User: How can a minibinder grip a site where small nonpolar side chains and exposed backbone lie among long, charged lysines and an arginine? The target is the UPF0235 protein GWK75_04365.

Target sequence: MKISVHLKPNSRHREEVIANDDGSLTVYAKAPAIEGRANVVAAKLLAKYFGVAPSKVKLVRGATSKHKVFEVDNTMVASSTA

Starting binder: NNGEESEDNPALAPAARLLKRTLRRVVRRELGREVVRVFVKLDDGWAYLMPRTADRPEPALMIIPFSPELAGDIPELERIIARAAREVLQ

This is the structural model for those sequences.
Amino acid sequence: MKISVHLKPNSRHREEVIANDDGSLTVYAKAPAIEGRANVVAAKLLAKYFGVAPSKVKLVRGATSKHKVFEVDNTMVASSTA
Amino acid sequence: NNGEESEDNPALAPAARLLKRTLRRVVRRELGREVVRVFVKLDDGWAYLMPRTADRPEPALMIIPFSPELAGDIPELERIIARAAREVLQ
């Protein structure tokens, strides 16, 4: 599942993930927009948001952009047979 | 109150250096590529590796399990890193 992410770095408030109406996510990260640091925070927050292990989160595009695409292997979250 | 921090402490610096050296060695040996910069973050049993190779403008994101036991088993660490590197740097 590919997800458009709008990264807001240097947040002075709590780190959080907010769902937008268009299916994208806005991610508030305290980390600076310096390469790698905000991406790590975003990956961790997305893993928590979807309830998956961090290894299920991949950065597909936009490593140096505030508009990113992540891929989350979330198909197993529906492993519930209810 | 703002005592929350996510910075690496000195106790993690040796592990981060080990990961950087091992990643550079494995990527050069296995993929023929040069890592020109790498950021490492250790968090909750995971290592987040952001290698930037000379042949690409953007860093890749690698996430591997990492523990004190794995830090002491260099051959296994190398195999885990090689597998992850092939998936993101191929």

Expert: It has to cover the nonpolar surface while accommodating the charges. In the starting model, the binder's strands lie across target V40, K44 and P54, and a loop reaches target A63 and T64. All structures and outcomes here come from computation, with nothing measured experimentally. Each candidate carries mutations in the binder and is compared with the parent, the best design so far.

User: What does N1S/K41Y do? N1 has no steady partner, and K41, on strand 1, rests against target V40.

Expert: The candidate ranks better and becomes the parent. Y41 keeps the contact with target V40 and also lies against target K44, forming a hydrogen bond to it, while S1 only grazes target E15 and K44. Replacing a positive charge near a target lysine with an aromatic ring plausibly helps, though neither mutation is tested alone.

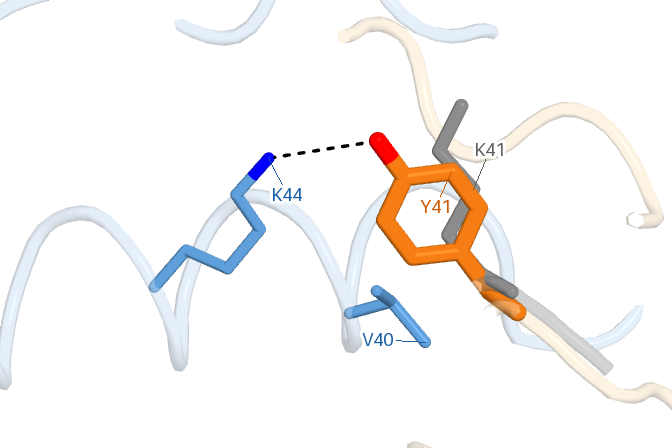
K41Y beside target V40 and K44, with the old side chain gray, the new one orange and target residues blue. The close-ups each come from a single predicted structure, whose polar contacts are dashed; the discussion ignores those that don't recur across predictions.

User: And N2H/E58M? N2 brushes target A31 and V41, while loop residue E58 hydrogen-bonds to target T64 and the backbone of target A63.

Expert: The modelled interface deteriorates. H2 has no lasting contact. M58 still touches target A63 and T64, but the hydrogen bonds vanish, as does binder P59's contact with target A63. This loop probably needs a good hydrogen-bond acceptor.

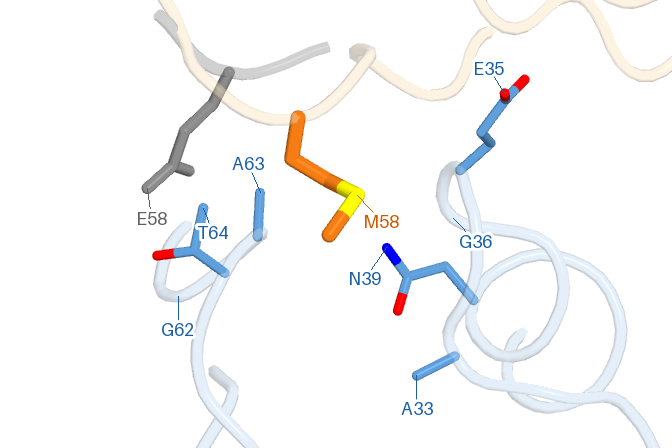
E58M with nearby target residues, including G62, A63 and T64.

User: What about N2Q/F39V/Y41F? N2 has its light contacts, F39 on strand 1 now lies against target R37 and V40, and Y41 hydrogen-bonds to target K44.

Expert: This ranks worse. Q2 has no steady partner, V39 reaches target R37 but not V40, and F41 keeps its packing without the hydrogen bond. Losing either the ring at 39 or the hydroxyl at 41 could be responsible.

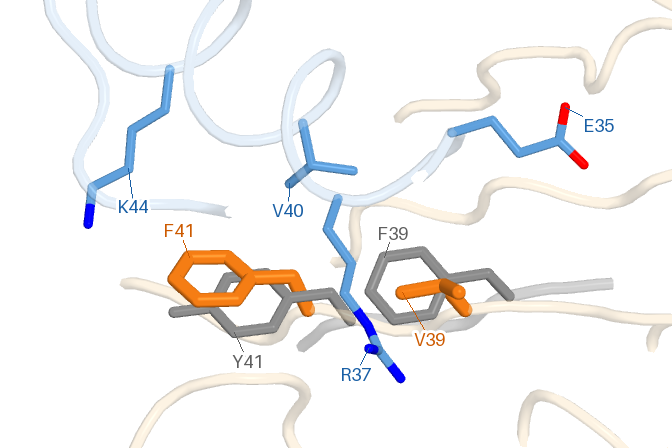
Y41F and F39V with target E35, R37, V40 and K44.

User: How does D43Q/Y48A/I63L fare? D43 forms a salt bridge with target K44, Y48 on strand 2 covers target V40, K44 and P54, and I63 on strand 3 meets target P54 and S55.

Expert: It ranks far worse, and the binder cannot be placed reliably on the target. Removing a charge pair and a central ring while reshaping another contact may take away too much support, but the blame cannot be divided.

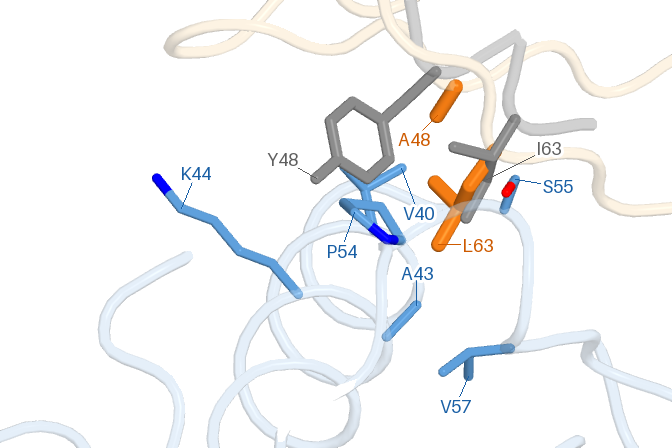
I63L and Y48A with target residues including V40, K44, P54 and S55.

User: Suppose the mutations are G3N/I63L. G3, in the N-terminal loop, skims target R37 and V41, and I63 sits against target P54 and S55.

Expert: Binding is predicted to weaken greatly, again with no dependable arrangement of the complex. Leucine is as nonpolar as isoleucine but branches farther from the backbone, so shape may matter at 63. Losing the glycine could also contribute.

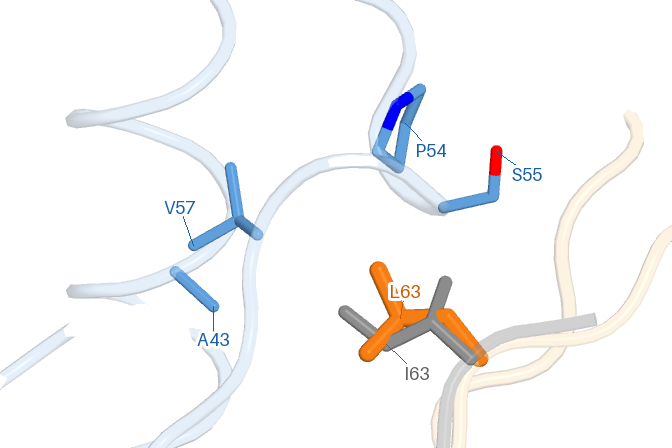
I63L with target A43, P54, S55 and V57.

User: What happens with N2F/M50N/I63K? Besides the contacts of N2 and I63, this involves M50 on strand 2, which lies over target G36, N39 and V40.

Expert: The modelled interface deteriorates sharply, leaving no trustworthy placement from which to read contacts. Putting polar and charged groups at nonpolar contact positions probably makes them costly to bury, although no mutation is isolated.

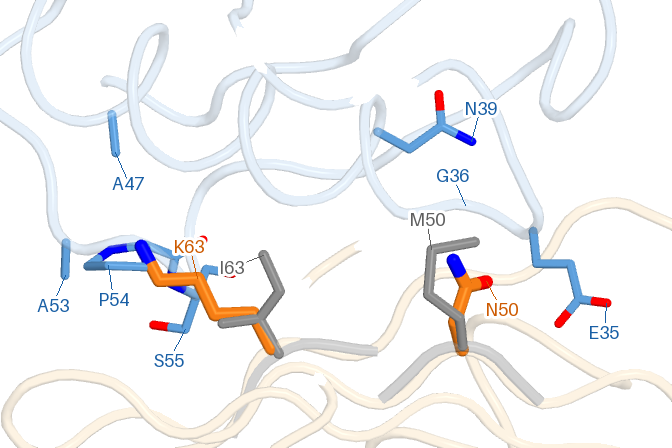
M50N and I63K laid onto the parent's pose, with target residues including G36, N39, P54 and S55.

User: And I63E alone, at that contact with target P54 and S55?

Expert: It ranks far worse, and the binder's position becomes uncertain. A change at 63 is therefore enough to disrupt the model. Glutamate likely lacks the compact nonpolar shape that suits the target's proline ring.

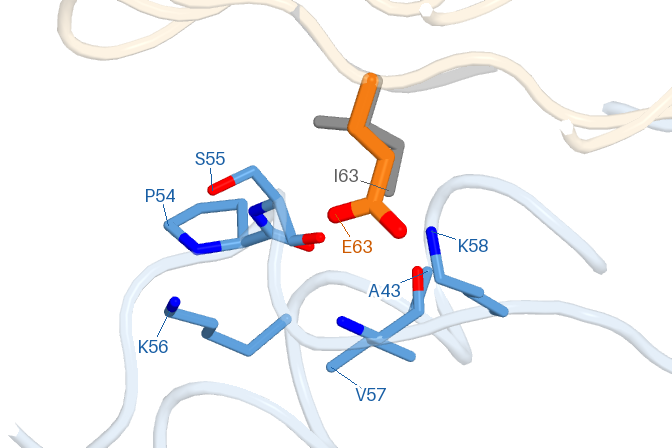
I63E laid onto the parent's pose, with target residues including P54, S55 and V57.

User: What does P59S do? This loop proline leans on target A63.

Expert: It is predicted to weaken binding. S59 makes only glancing contact with target E35 and A63. Proline probably supplies both a nonpolar surface and the stiffness that positions neighboring binder E58.

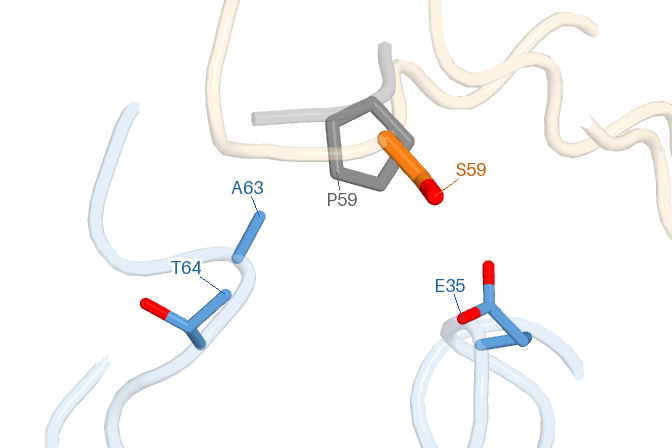
P59S with target E35, A63 and T64.

User: How about L61F/I63Y? Loop residue L61 touches target L59, and I63 meets target P54 and S55.

Expert: This candidate ranks far worse, with no credible arrangement of the complex. The aromatic rings may be too bulky for the space between the proteins, though either mutation could dominate.

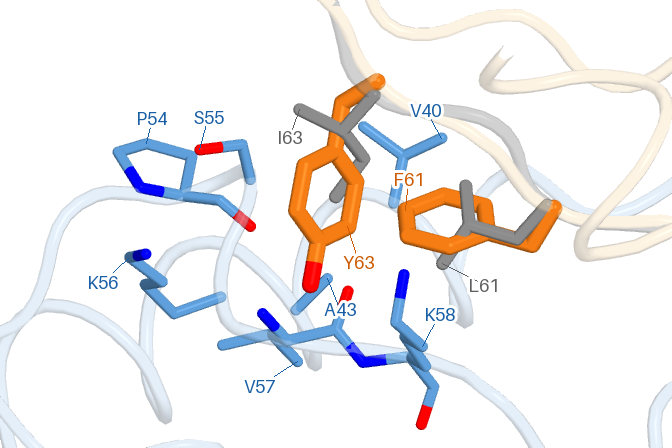
I63Y and L61F laid onto the parent's pose, with target residues including V40, P54, S55 and V57.

User: What of S1N/G3F/L23A? S1 and G3 touch the target only lightly, and L23 in helix 1 has no steady contact with it.

Expert: The modelled interface deteriorates. F3 settles against target A31 and V41, while N1 and A23 have no steady target partner. Elsewhere, binder M50 loses target N39, binder P59 loses target A63, and binder E58 loses its hydrogen bond to target T64. The new ring, or a gap left inside the binder by L23A, may disturb the fit.

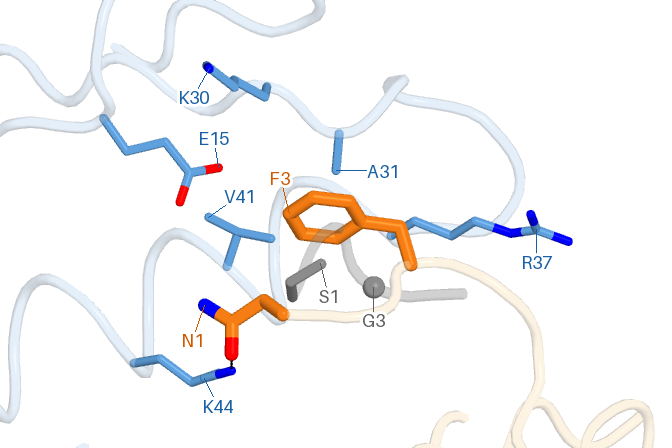
G3F and S1N with target residues including E15, A31, V41 and K44.

User: How does W46Y/M50H compare? Both are on strand 2, where W46 covers target A53, P54 and S55, and M50 covers target G36, N39 and V40.

Expert: The pair is predicted to weaken binding. Y46 keeps target P54 and S55 but no longer reaches A53. H50 touches target G36 and hydrogen-bonds to N39 but gives up V40, while binder L61 picks up contacts with target N39 and V40. These gains apparently do not make up for the breadth of tryptophan or the flexible nonpolar chain of methionine, though the two effects cannot be separated.

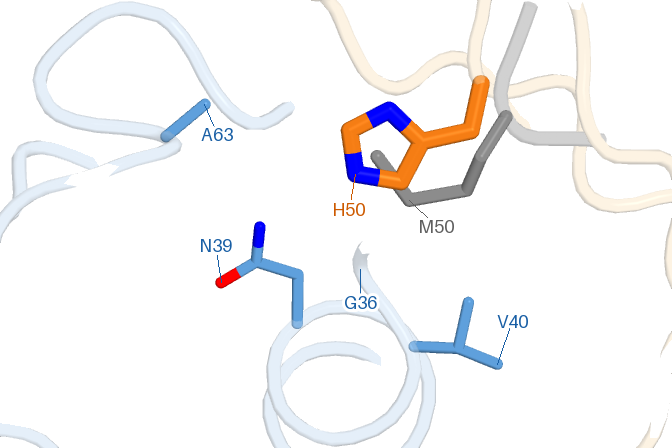
M50H with target G36, N39, V40 and A63.

User: And G3P by itself, where glycine skims target R37 and V41?

Expert: It ranks worse. P3 lies against target R37, V40 and V41, and binder S1 gains a backbone hydrogen bond to target E15, so the contacts do not explain the result. Glycine's flexibility may matter, which would also fit the candidates carrying asparagine or phenylalanine here.

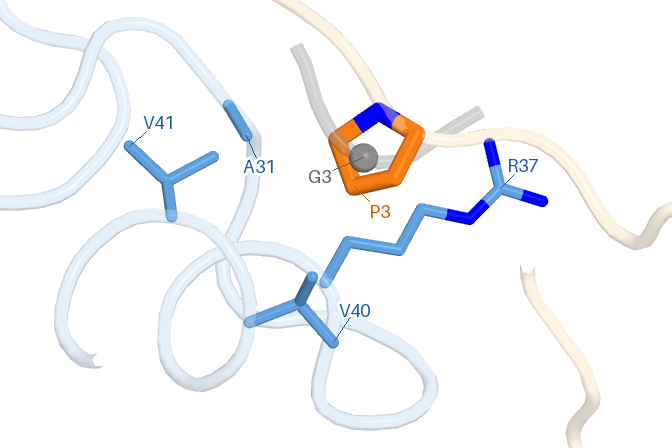
G3P with target A31, R37, V40 and V41.

User: What does F39Y/I80T/E87D do? F39 rests on target R37 and V40. In helix 3, I80 has no lasting target contact and E87 forms a salt bridge with target K58.

Expert: The modelled interface improves, and all three mutations pass into the new parent. Y39 meets the same two target residues, T80 still has no steady partner, and D87 keeps the salt bridge, so the contacts offer no clear explanation. Tyrosine's hydroxyl may suit the polar surroundings of target R37, or the shorter aspartate may lose less freedom on pairing, but no single mutation can be credited.

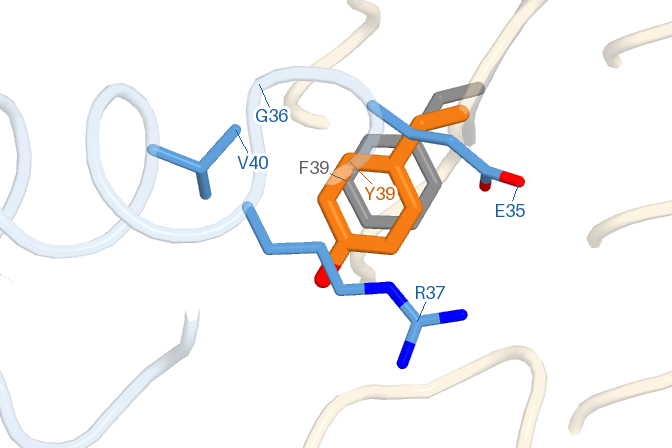
F39Y with target E35, G36, R37 and V40.

User: What about E5D/R37Q/Y39R? Loop residue E5 forms a salt bridge with target R37, the binder's own R37 on strand 1 grazes target E35, and Y39 lies against target R37 and V40.

Expert: This ranks worse, and the binder shifts on the target. D5 and Q37 have no steady partners, and R39 only brushes target E35. Binder Y41 loses its hydrogen bond to target K44, although binder D87 gains packing against target K58. Aspartate may be too short to reach target R37, and an arginine in place of the ring may repel that same residue.

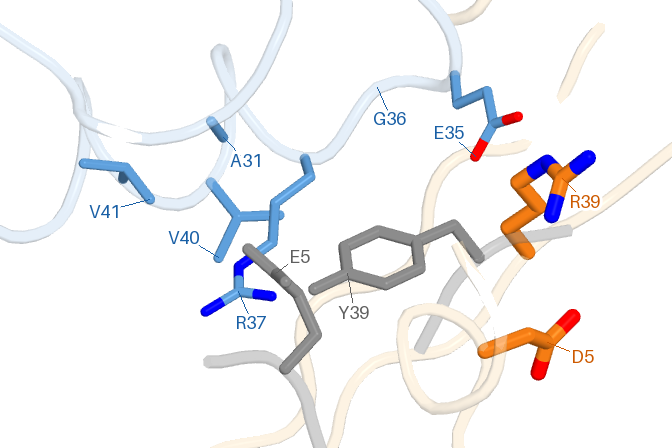
Y39R and E5D with target residues including E35, R37 and V40.

User: And D8E, at a loop position with no steady target contact?

Expert: The ranking is essentially unchanged, and the parent keeps D8. E8 finds no lasting partner either. Keeping the charge while adding one carbon probably matters little outside the interface.

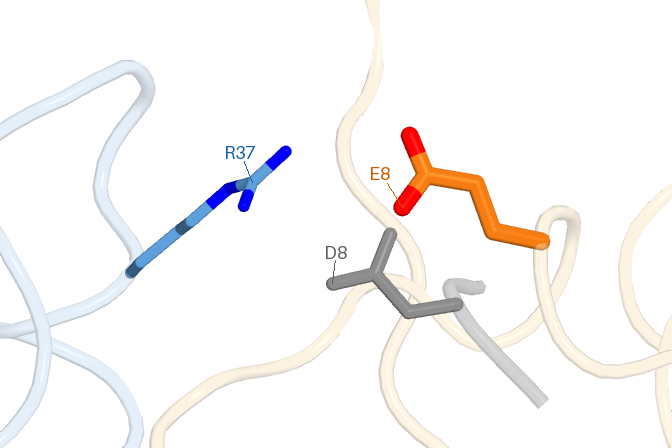
D8E with target R37.

User: How does I63M fare, where isoleucine meets target P54 and S55?

Expert: It is predicted to weaken binding greatly. M63 keeps target P54 but trades S55 for V57. Since methionine is also nonpolar and this is the only mutation, being hydrophobic seems insufficient here. The site probably favors the compact shape of isoleucine, whose branch close to the backbone also suits a strand.

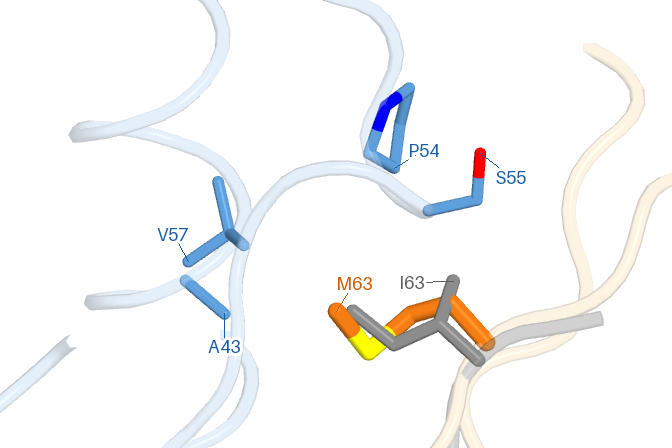
I63M with target A43, P54, S55 and V57.

User: What happens with L49F? L49 is on strand 2 and has no steady contact with the target.

Expert: This candidate ranks better and becomes the parent. F49 has no lasting target contact either, so the effect is presumably indirect. Neighboring side chains on a strand point to opposite faces, and a larger ring on the far side may brace the stretch that presents binder Y48 and M50.

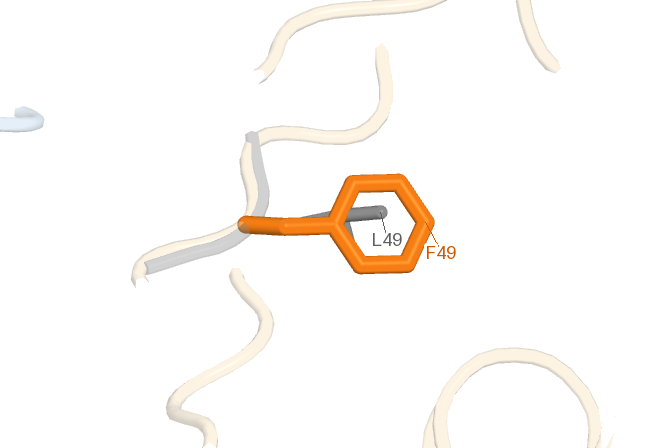
L49F, with no target residue close enough to be drawn.

User: Which design is best overall?

Expert: It is this parent, which carries N1S/F39Y/K41Y/L49F/I80T/E87D. It ranks far better than the starting binder, and its interface is predicted with confidence.

Final binder: SNGEESEDNPALAPAARLLKRTLRRVVRRELGREVVRVYVYLDDGWAYFMPRTADRPEPALMIIPFSPELAGDIPELERTIARAARDVLQ

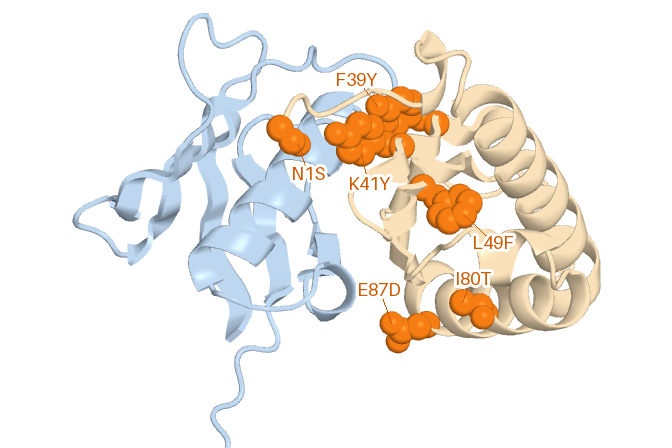
The whole final complex, with the target pale blue, the binder pale orange and the side chains that differ from the start as orange spheres.

User: So what does this target want from a binder?

Expert: The predictions favor an aromatic and nonpolar face on the binder's strands. Y39, Y41 and Y48 gather around target V40, with Y41 also hydrogen-bonding to target K44. The broad ring of W46 covers target A53, P54 and S55, M50 lies over target G36, N39 and V40, and L61 meets target L59. Isoleucine at 63, against target P54 and S55, is the clearest preference, since every candidate replacing it ranks far worse. Phenylalanine is favored over leucine at 49, perhaps as support from behind.

Around that face, the models favor acidic side chains: binder E5, D43 and D87 pair with target R37, K44 and K58, respectively. Binder E58 hydrogen-bonds to target A63 and T64, with the rigid P59 beside it.

The predictions argue against charge or a different shape at 63, replacing binder G3 or P59, and treating extra contacts as a gain in themselves. Less certainly, because these mutations come in combination with others, they disfavor shrinking the interface rings, making position 50 polar, and giving up the hydrogen bonds at 41 and 58.